The target is a MORN repeat variant from Clostridium.

Target sequence: MKNKILDMKYVIENGIDYDKLESEMFTDKLIEPESEKGYTGLVYESVSENQISGYAYYRDGYIDGEHVHFHLNGNVRSVVYKKDSVADGVYKMWNEENILIEEGENRLGIRIKYRKYNIAGRLIEEKKEPTATELKHMKIRESREKNNNI

Starting binder sequence: GEEEARRLAARFRIEYPGRFARAKARLRAARASGRDEEAVFRIKLPDPFMPEFGKDDASDVVEAIL

This is the structural model for those sequences.
Amino acid sequence: MKNKILDMKYVIENGIDYDKLESEMFTDKLIEPESEKGYTGLVYESVSENQISGYAYYRDGYIDGEHVHFHLNGNVRSVVYKKDSVADGVYKMWNEENILIEEGENRLGIRIKYRKYNIAGRLIEEKKEPTATELKHMKIRESREKNNNI
Amino acid sequence: GEEEARRLAARFRIEYPGRFARAKARLRAARASGRDEEAVFRIKLPDPFMPEFGKDDASDVVEAIL
């Protein structure tokens, strides 16, 4: 996972506000209203004029890459890798004081493994593998992914 | 529960006002057709809120947002 977090000013200057785009009724595909094409580019969500709550790169209307969220105090809250807007890949989460509290891996929207830490940095919970139920659901989703040429 | 859903919805509204407004509008329209609890599963919550709302019943989420 790439660990470089974009500056909020850079994102505002180089991206588009989520509120200027529209979502398709049934797919949540993010589209530009005039062209109705799936949006490709940097998109952010605002808290206020100079503060964003998060950003992601979109490809043809869906998130492709790192989806970043911020706490209200401006510190990074989470970074989640996504493929076609589905969590798939590594993720990390921090509290308001920049302390790592969770990290792990998603597959097809399921947290298949993770480690949680307290504020002292000590491991307090760990999931090393998906549950049997999750593995079954993953196989169904993997089959659908193949059929959709993903 | 119900009280936690209300607290999370308030944070959602403050932190993601644009997305909250869209979610509210969708649920209001779905309630008019009697499908508001079903529509909750189609709301795209911001990632930081997804696990926390996942612990609440759909009716609690609807009432918290509306």

All structures and effects on binding are computed rather than measured, and come from scoring predicted interfaces.

## Variant 1: Arg22Asp

Arg22Asp, in binder helix 2, is predicted to be damaging relative to the starting design, which is the initial baseline. The arginine lies against target Tyr18 and hydrogen-bonds to the backbone of target Tyr18 and Leu21. Aspartate is shorter and cannot donate such bonds, which may explain why no reliable binding mode emerges.

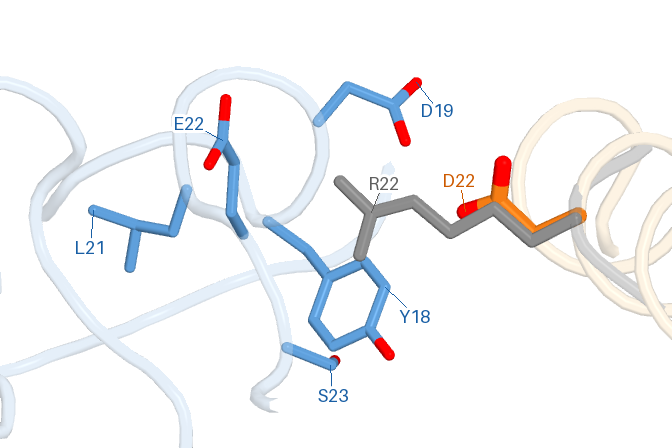
Arg22Asp laid onto the baseline pose near target Tyr18 and Leu21, with the old side chain gray, the new one orange and target residues blue. Here and below, any dashes link polar atoms that lie close in one sampled model; the text counts only contacts that most of the models share.

## Variant 2: Tyr16His + Arg42Glu + Asp47Ser

Predicted affinity is lower with Tyr16His + Arg42Glu + Asp47Ser. In the baseline, binder loop residue Tyr16 contacts target Glu45, Ser53 and His69, Arg42 in helix 3 rests on target Phe26, and Asp47 in helix 4 forms a salt bridge with target Lys82. The variant cannot be placed with confidence, and any of the three changes could be responsible.

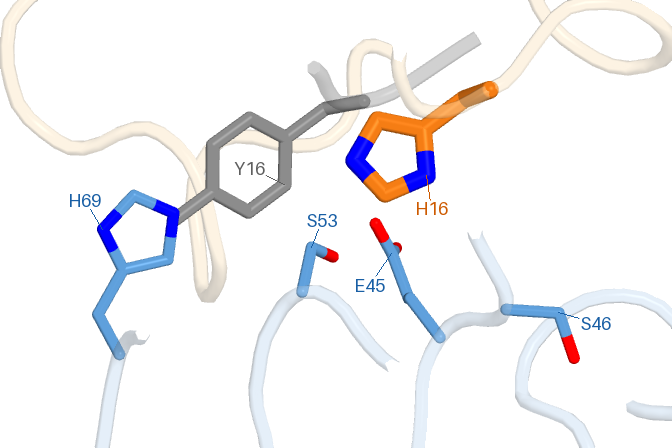
Tyr16His with target Glu45, Ser46, Ser53 and His69.

## Variant 3: Gly18Thr

Gly18Thr is inferior by the score. The glycine, in binder helix 2, only grazes target Asp19, so its contacts explain little. The variant's position on the target is uncertain, but a side chain here may crowd the interface or disturb the helix.

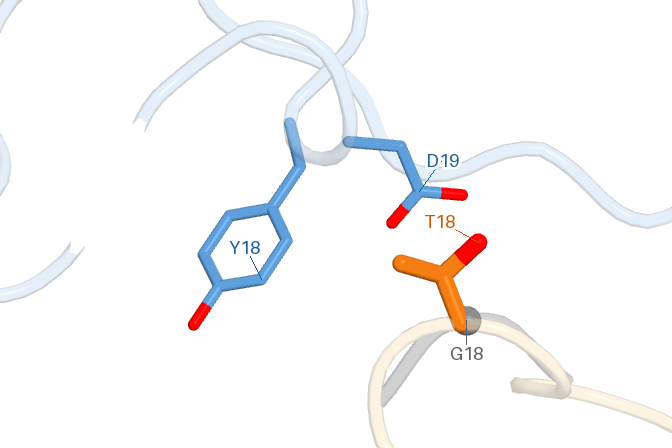
Gly18Thr laid onto the baseline pose beside target Tyr18 and Asp19.

## Variant 4: Pro46Tyr

The binder loop change Pro46Tyr lowers predicted affinity. Proline makes only marginal contact with target His69, and tyrosine yields no dependable complex. The proline may matter for the shape of the loop, or an aromatic ring may be too large for the site.

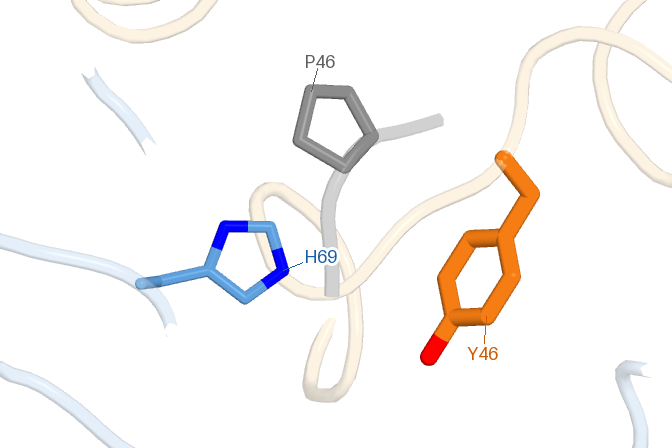
Pro46Tyr superimposed on the baseline pose near target His69.

## Variant 5: Tyr16Ser

Tyr16Ser is predicted to be damaging. The binder's tyrosine both covers target Glu45, Ser53 and His69 and hydrogen-bonds to that histidine. Serine keeps a hydroxyl but probably lacks the reach and surface to do either, and the binding geometry becomes uncertain.

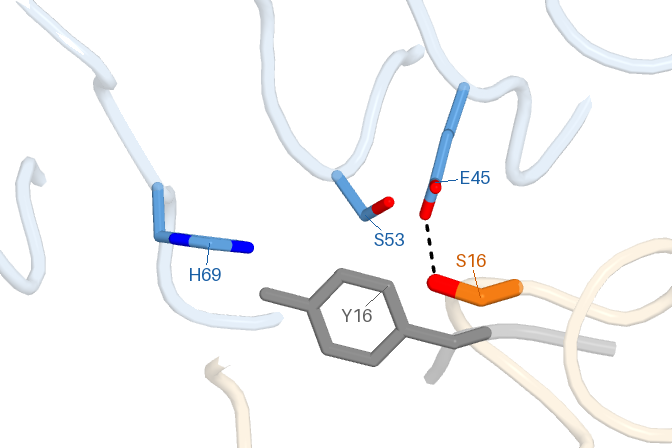
Tyr16Ser with target Glu45, Ser53 and His69.

## Variant 6: Tyr16Thr + Arg42Lys + Lys44Arg

By the score, Tyr16Thr + Arg42Lys + Lys44Arg is inferior to the baseline. Both changes in binder helix 3 conserve charge, at sites where Arg42 meets target Phe26 and Lys44 pairs with target Asp28. Loss of the tyrosine ring is thus a plausible cause, although the changes are not separated and the new contacts cannot be read reliably.

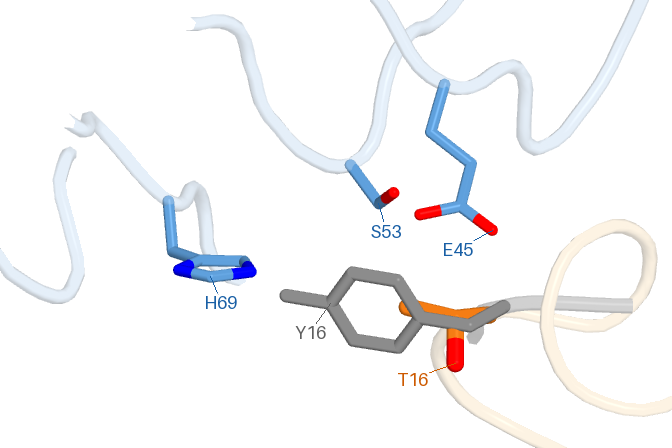
Tyr16Thr with target Glu45, Ser53 and His69.

## Variant 7: Arg26Gln

Arg26Gln, in binder helix 2, is predicted to be advantageous, and this variant becomes the baseline. Arginine only brushes target Ser23 and Asp28, while glutamine has no consistent target contact. The contacts do not explain the gain, though a smaller, neutral residue may be easier to accommodate at this edge of the interface.

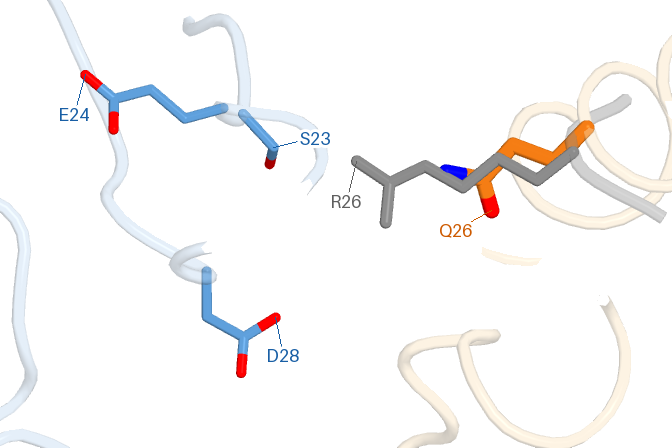
Arg26Gln with target Ser23, Glu24 and Asp28.

## Variant 8: Glu15Tyr

With Glu15Tyr, predicted affinity is much lower. The glutamate, in binder helix 1, forms a salt bridge with target Arg77, lies against target Leu72 and has a backbone hydrogen bond with target Ser53. Tyrosine removes the charge and adds bulk, which together may account for the absence of a well-defined complex.

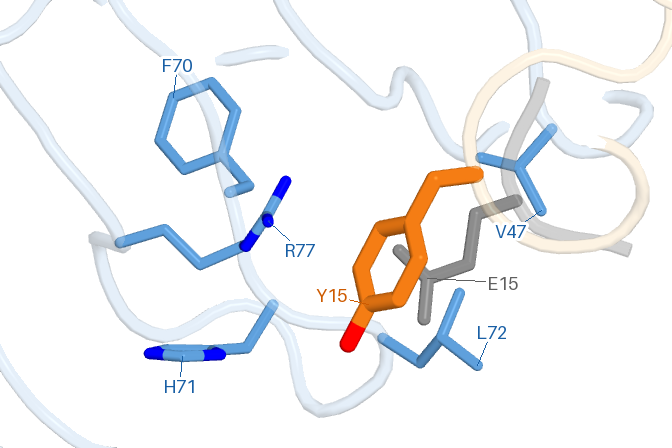
Glu15Tyr with target Val47, Leu72 and Arg77.

## Variant 9: Pro46Trp

Pro46Trp is far inferior by the score. Binder Pro46 has no persistent target contact in this baseline, yet the variant finds no convincing placement. As with tyrosine, excess bulk or loss of proline's backbone restraint is a likelier cause than a lost interaction.

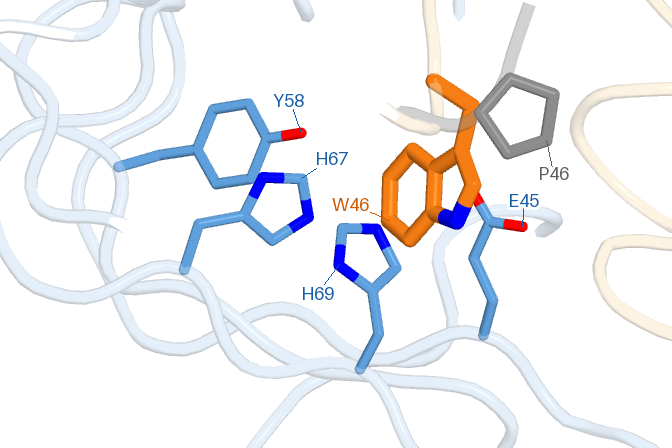
Pro46Trp with target Glu45, Tyr58, His67 and His69.

## Variant 10: Gly18Asn

Gly18Asn is predicted to be strongly damaging. Like threonine, asparagine adds a side chain where the binder passes close to target Asp19, and it too leaves the pose unresolved. Two differently shaped replacements now suggest that the site needs glycine's small size or backbone freedom.

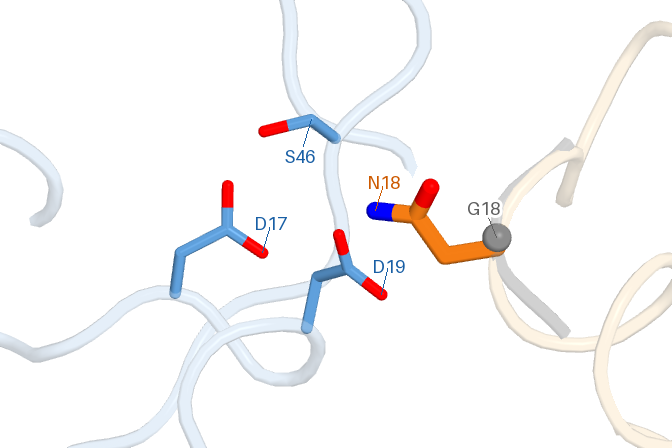
Gly18Asn with target Asp17, Asp19 and Ser46.

## Variant 11: Pro17Leu

Predicted affinity falls sharply with Pro17Leu. The proline begins binder helix 2 and sits against target Val47. Leucine is also nonpolar but gives no trustworthy pose, suggesting that the compact, rigid ring matters more than hydrophobicity alone.

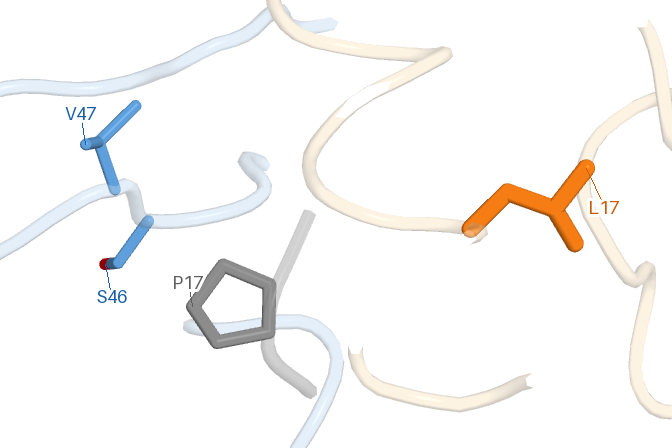
Pro17Leu laid onto the baseline pose near target Ser46 and Val47.

## Variant 12: Arg22Ser

Arg22Ser is markedly inferior by the score. Serine is probably too short to cover target Tyr18 or reach the target backbone as arginine does, and the complex is poorly defined. Since a neutral replacement is also unfavorable, the earlier aspartate result is unlikely to reflect its negative charge alone.

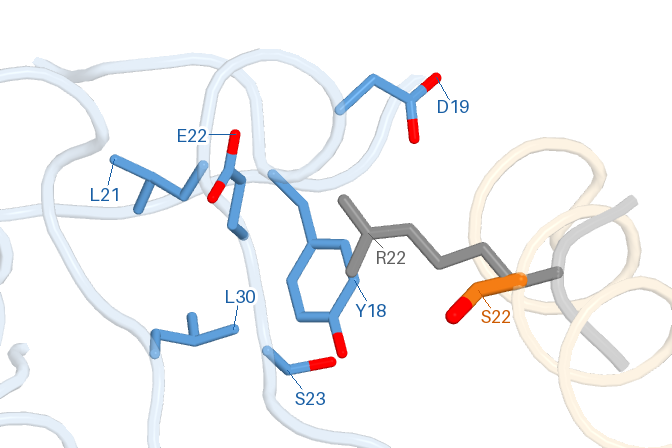
Arg22Ser with target Tyr18, Leu21 and Ser23.

## Variant 13: Glu15Trp

Glu15Trp is predicted to be severely damaging. Tryptophan cannot reproduce the salt bridge to target Arg77, and no reliable arrangement of the two chains is found. Together with the tyrosine result, this suggests that large aromatic residues fit poorly beside target Leu72.

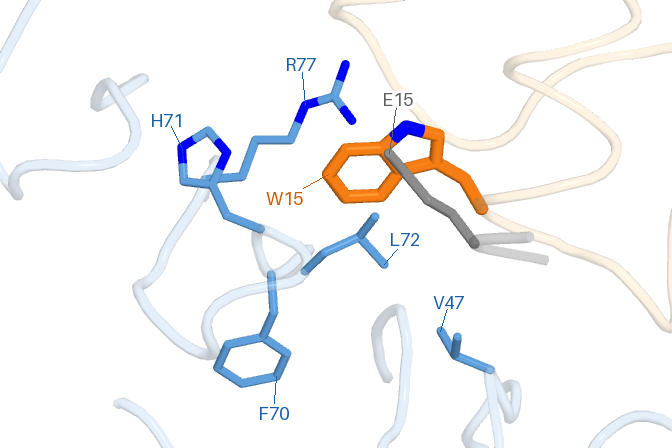
Glu15Trp with target Val47, Leu72 and Arg77.

## Variant 14: Glu15Leu

Glu15Leu lowers predicted affinity, though less than the aromatic replacements do. Leucine keeps the backbone hydrogen bond with target Ser53 and the packing against target Leu72, but loses the salt bridge to target Arg77. The comparison suggests that the charge pair contributes in its own right, and that aromatic bulk carries a further cost.

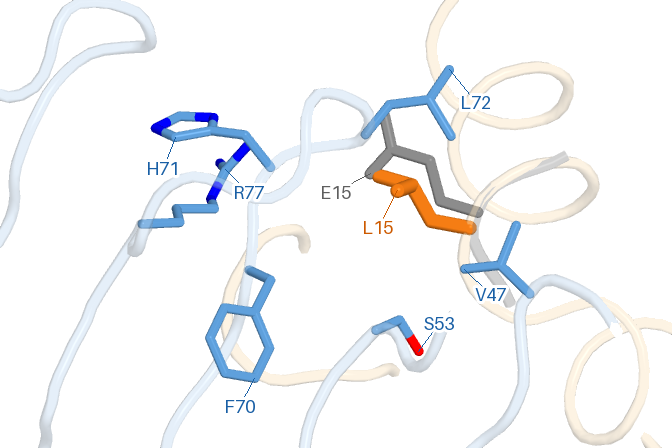
Glu15Leu with target Ser53, Leu72 and Arg77.

## Variant 15: Arg19Ser

By the score, Arg19Ser is far inferior to the baseline. From binder helix 2, the arginine leans on target Tyr18 and forms a salt bridge with target Glu45. Serine has neither the length nor the charge to link these residues, a likely reason why the binder's placement becomes uncertain.

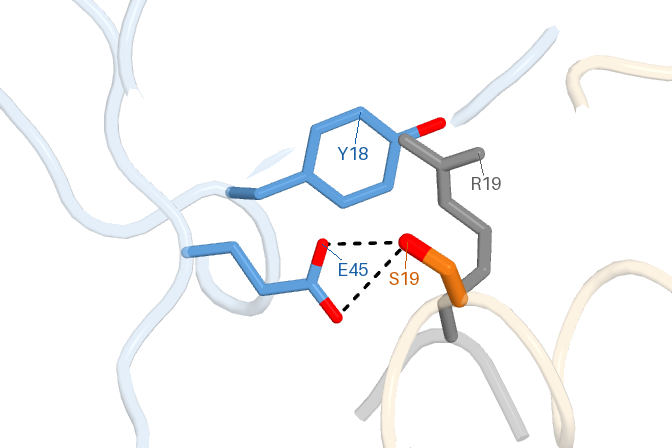
Arg19Ser with target Tyr18 and Glu45.

## Variant 16: Asp47Glu

Asp47Glu is predicted to be tolerated, with essentially unchanged affinity, and is not carried forward. Either acid in binder helix 4 pairs with target Lys82, whose flexible side chain presumably accommodates the extra length. Elsewhere, binder Arg19 gains packing against target Glu45, while binder Lys44 loses packing against target Asp28.

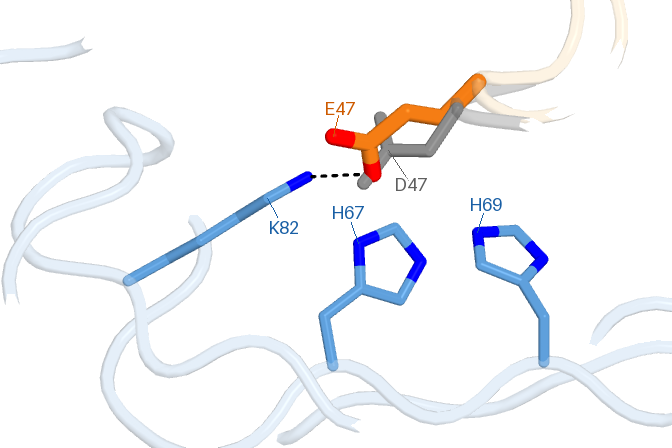
Asp47Glu with target His67, His69 and Lys82.

## Variant 17: Arg35Ile + Phe41Leu + Val62Ile

Predicted affinity is much higher with Arg35Ile + Phe41Leu + Val62Ile, and all three changes enter the baseline. In a binder loop, Ile35 settles against target Phe26, whereas the arginine has no stable target contact. Binder positions 41 in helix 3 and 62 in helix 5 have no regular target partner before or after.

Binder Gln26 also gains packing against target Met25 and a hydrogen bond to the backbone of target Phe26, a residue that binder Ala29 now touches. Binder Ile14, Tyr16 and Lys44 lose packing against target Leu72, Glu45 and Asp28, respectively. Better burial of the target's two hydrophobic loop residues could explain the gain, but no single change can be credited.

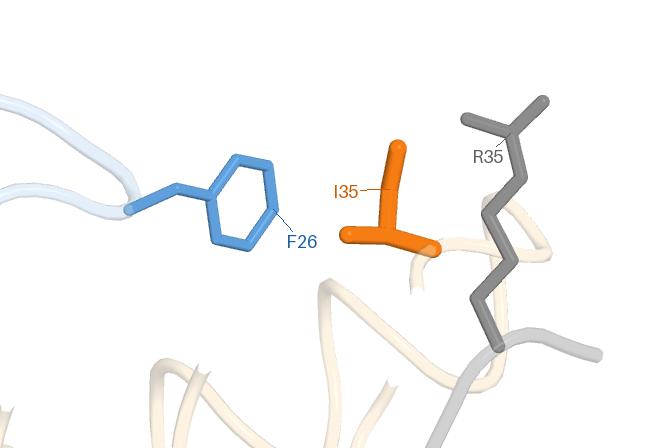
Arg35Ile beside target Phe26, with the old binder laid onto the new pose.

## Variant 18: Asp56Val

Asp56Val is superior by the score and joins the baseline. Neither residue at this binder loop position consistently touches the target, so the effect appears indirect. Binder Ile35 and Val40 gain packing against target Met25, binder Ala29 and Ala30 lose it against target Phe26, and binder Gln26 moves its hydrogen bond from the backbone of target Phe26 to that of Ser23. A closer fit around target Met25 is one possible explanation.

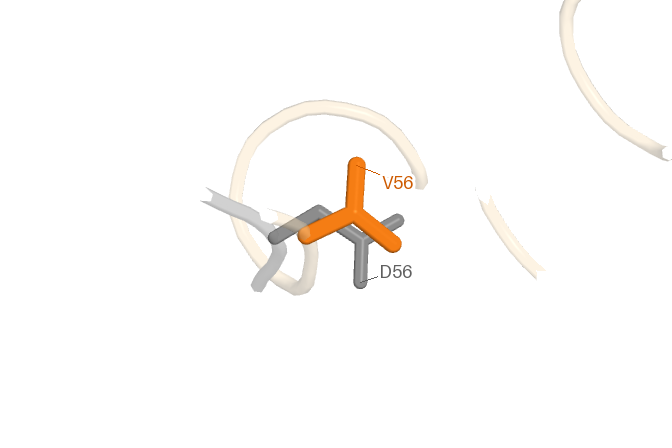
Asp56Val, with no target residue near enough to be drawn.

## Variant 19: Glu15Asp + Gln26Glu + Pro46Ala

Glu15Asp + Gln26Glu + Pro46Ala is predicted to be strongly damaging. Binder Asp15 keeps the bonds to target Ser53 and Arg77 but no longer rests on target Leu72. Binder Glu26 contacts target Met25 and Phe26, bonding to the latter's backbone instead of that of Ser23, and binder Ala46 lightly touches target Asp28 and Lys82.

Binder Pro17 and Ile35 lose packing against target Val47 and Met25, respectively, and binder Arg22 loses a hydrogen bond to target Ser23. New contacts from binder Arg19, Arg22 and Phe49 to target Tyr58, Glu22 and Val80 apparently do not compensate. The shorter acid, an added negative charge near an acidic target loop, and a less restrained binder loop could each contribute.

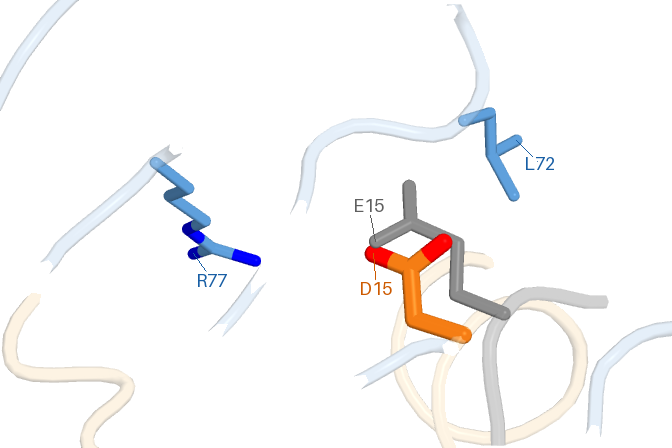
Glu15Asp with target Leu72 and Arg77.

## The resulting design and the target's preferences

The best design overall is variant 18, which carries Arg26Gln + Arg35Ile + Phe41Leu + Asp56Val + Val62Ile. Its interface is confidently modelled, and its predicted affinity is much higher than that of the starting design.

Final binder sequence: GEEEARRLAARFRIEYPGRFARAKAQLRAARASGIDEEAVLRIKLPDPFMPEFGKVDASDVIEAIL

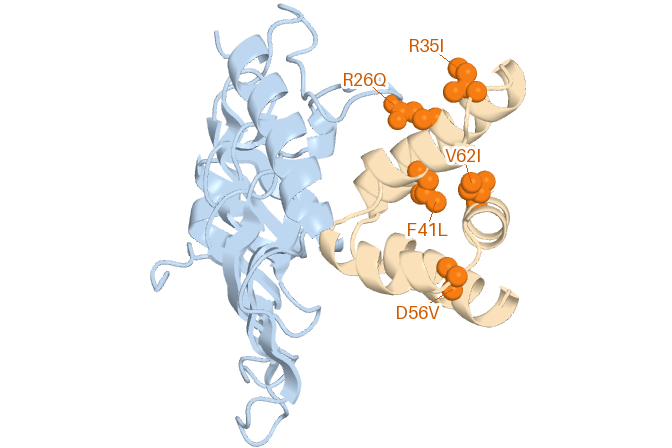
The whole final complex, with the target pale blue, the binder pale orange and side chains that differ from the start as orange spheres.

The predictions favor a precisely fitted segment spanning binder positions 15 to 22. Glutamate at 15 reaches both target Arg77 and Leu72, tyrosine at 16 supplies a ring and a hydrogen bond at target His69, and proline at 17 fits against target Ser46 and Val47. Glycine is preferred at 18. Arginines at 19 and 22 both lie against target Tyr18, the first pairing with target Glu45 and the second bonding to target Leu21 and Ser23. Binder Pro48 adds packing against target His69 and Arg77, and either acid at binder position 47 serves target Lys82.

The predictions also favor covering the target loop around Met25 and Phe26, where the best design places nonpolar Ile35, Val40 and Ile43 alongside hydrogen bonds from its Gln26 and Lys44. Valine at binder position 56 appears to help indirectly, while Ile35, Leu41 and Ile62 are supported only as a group. The binder changes to avoid, on these predictions, are aromatic residues at 15 or 46, loss of the charge at 15, replacement of Pro17 or Gly18 with larger residues, and short side chains at 16, 19 or 22.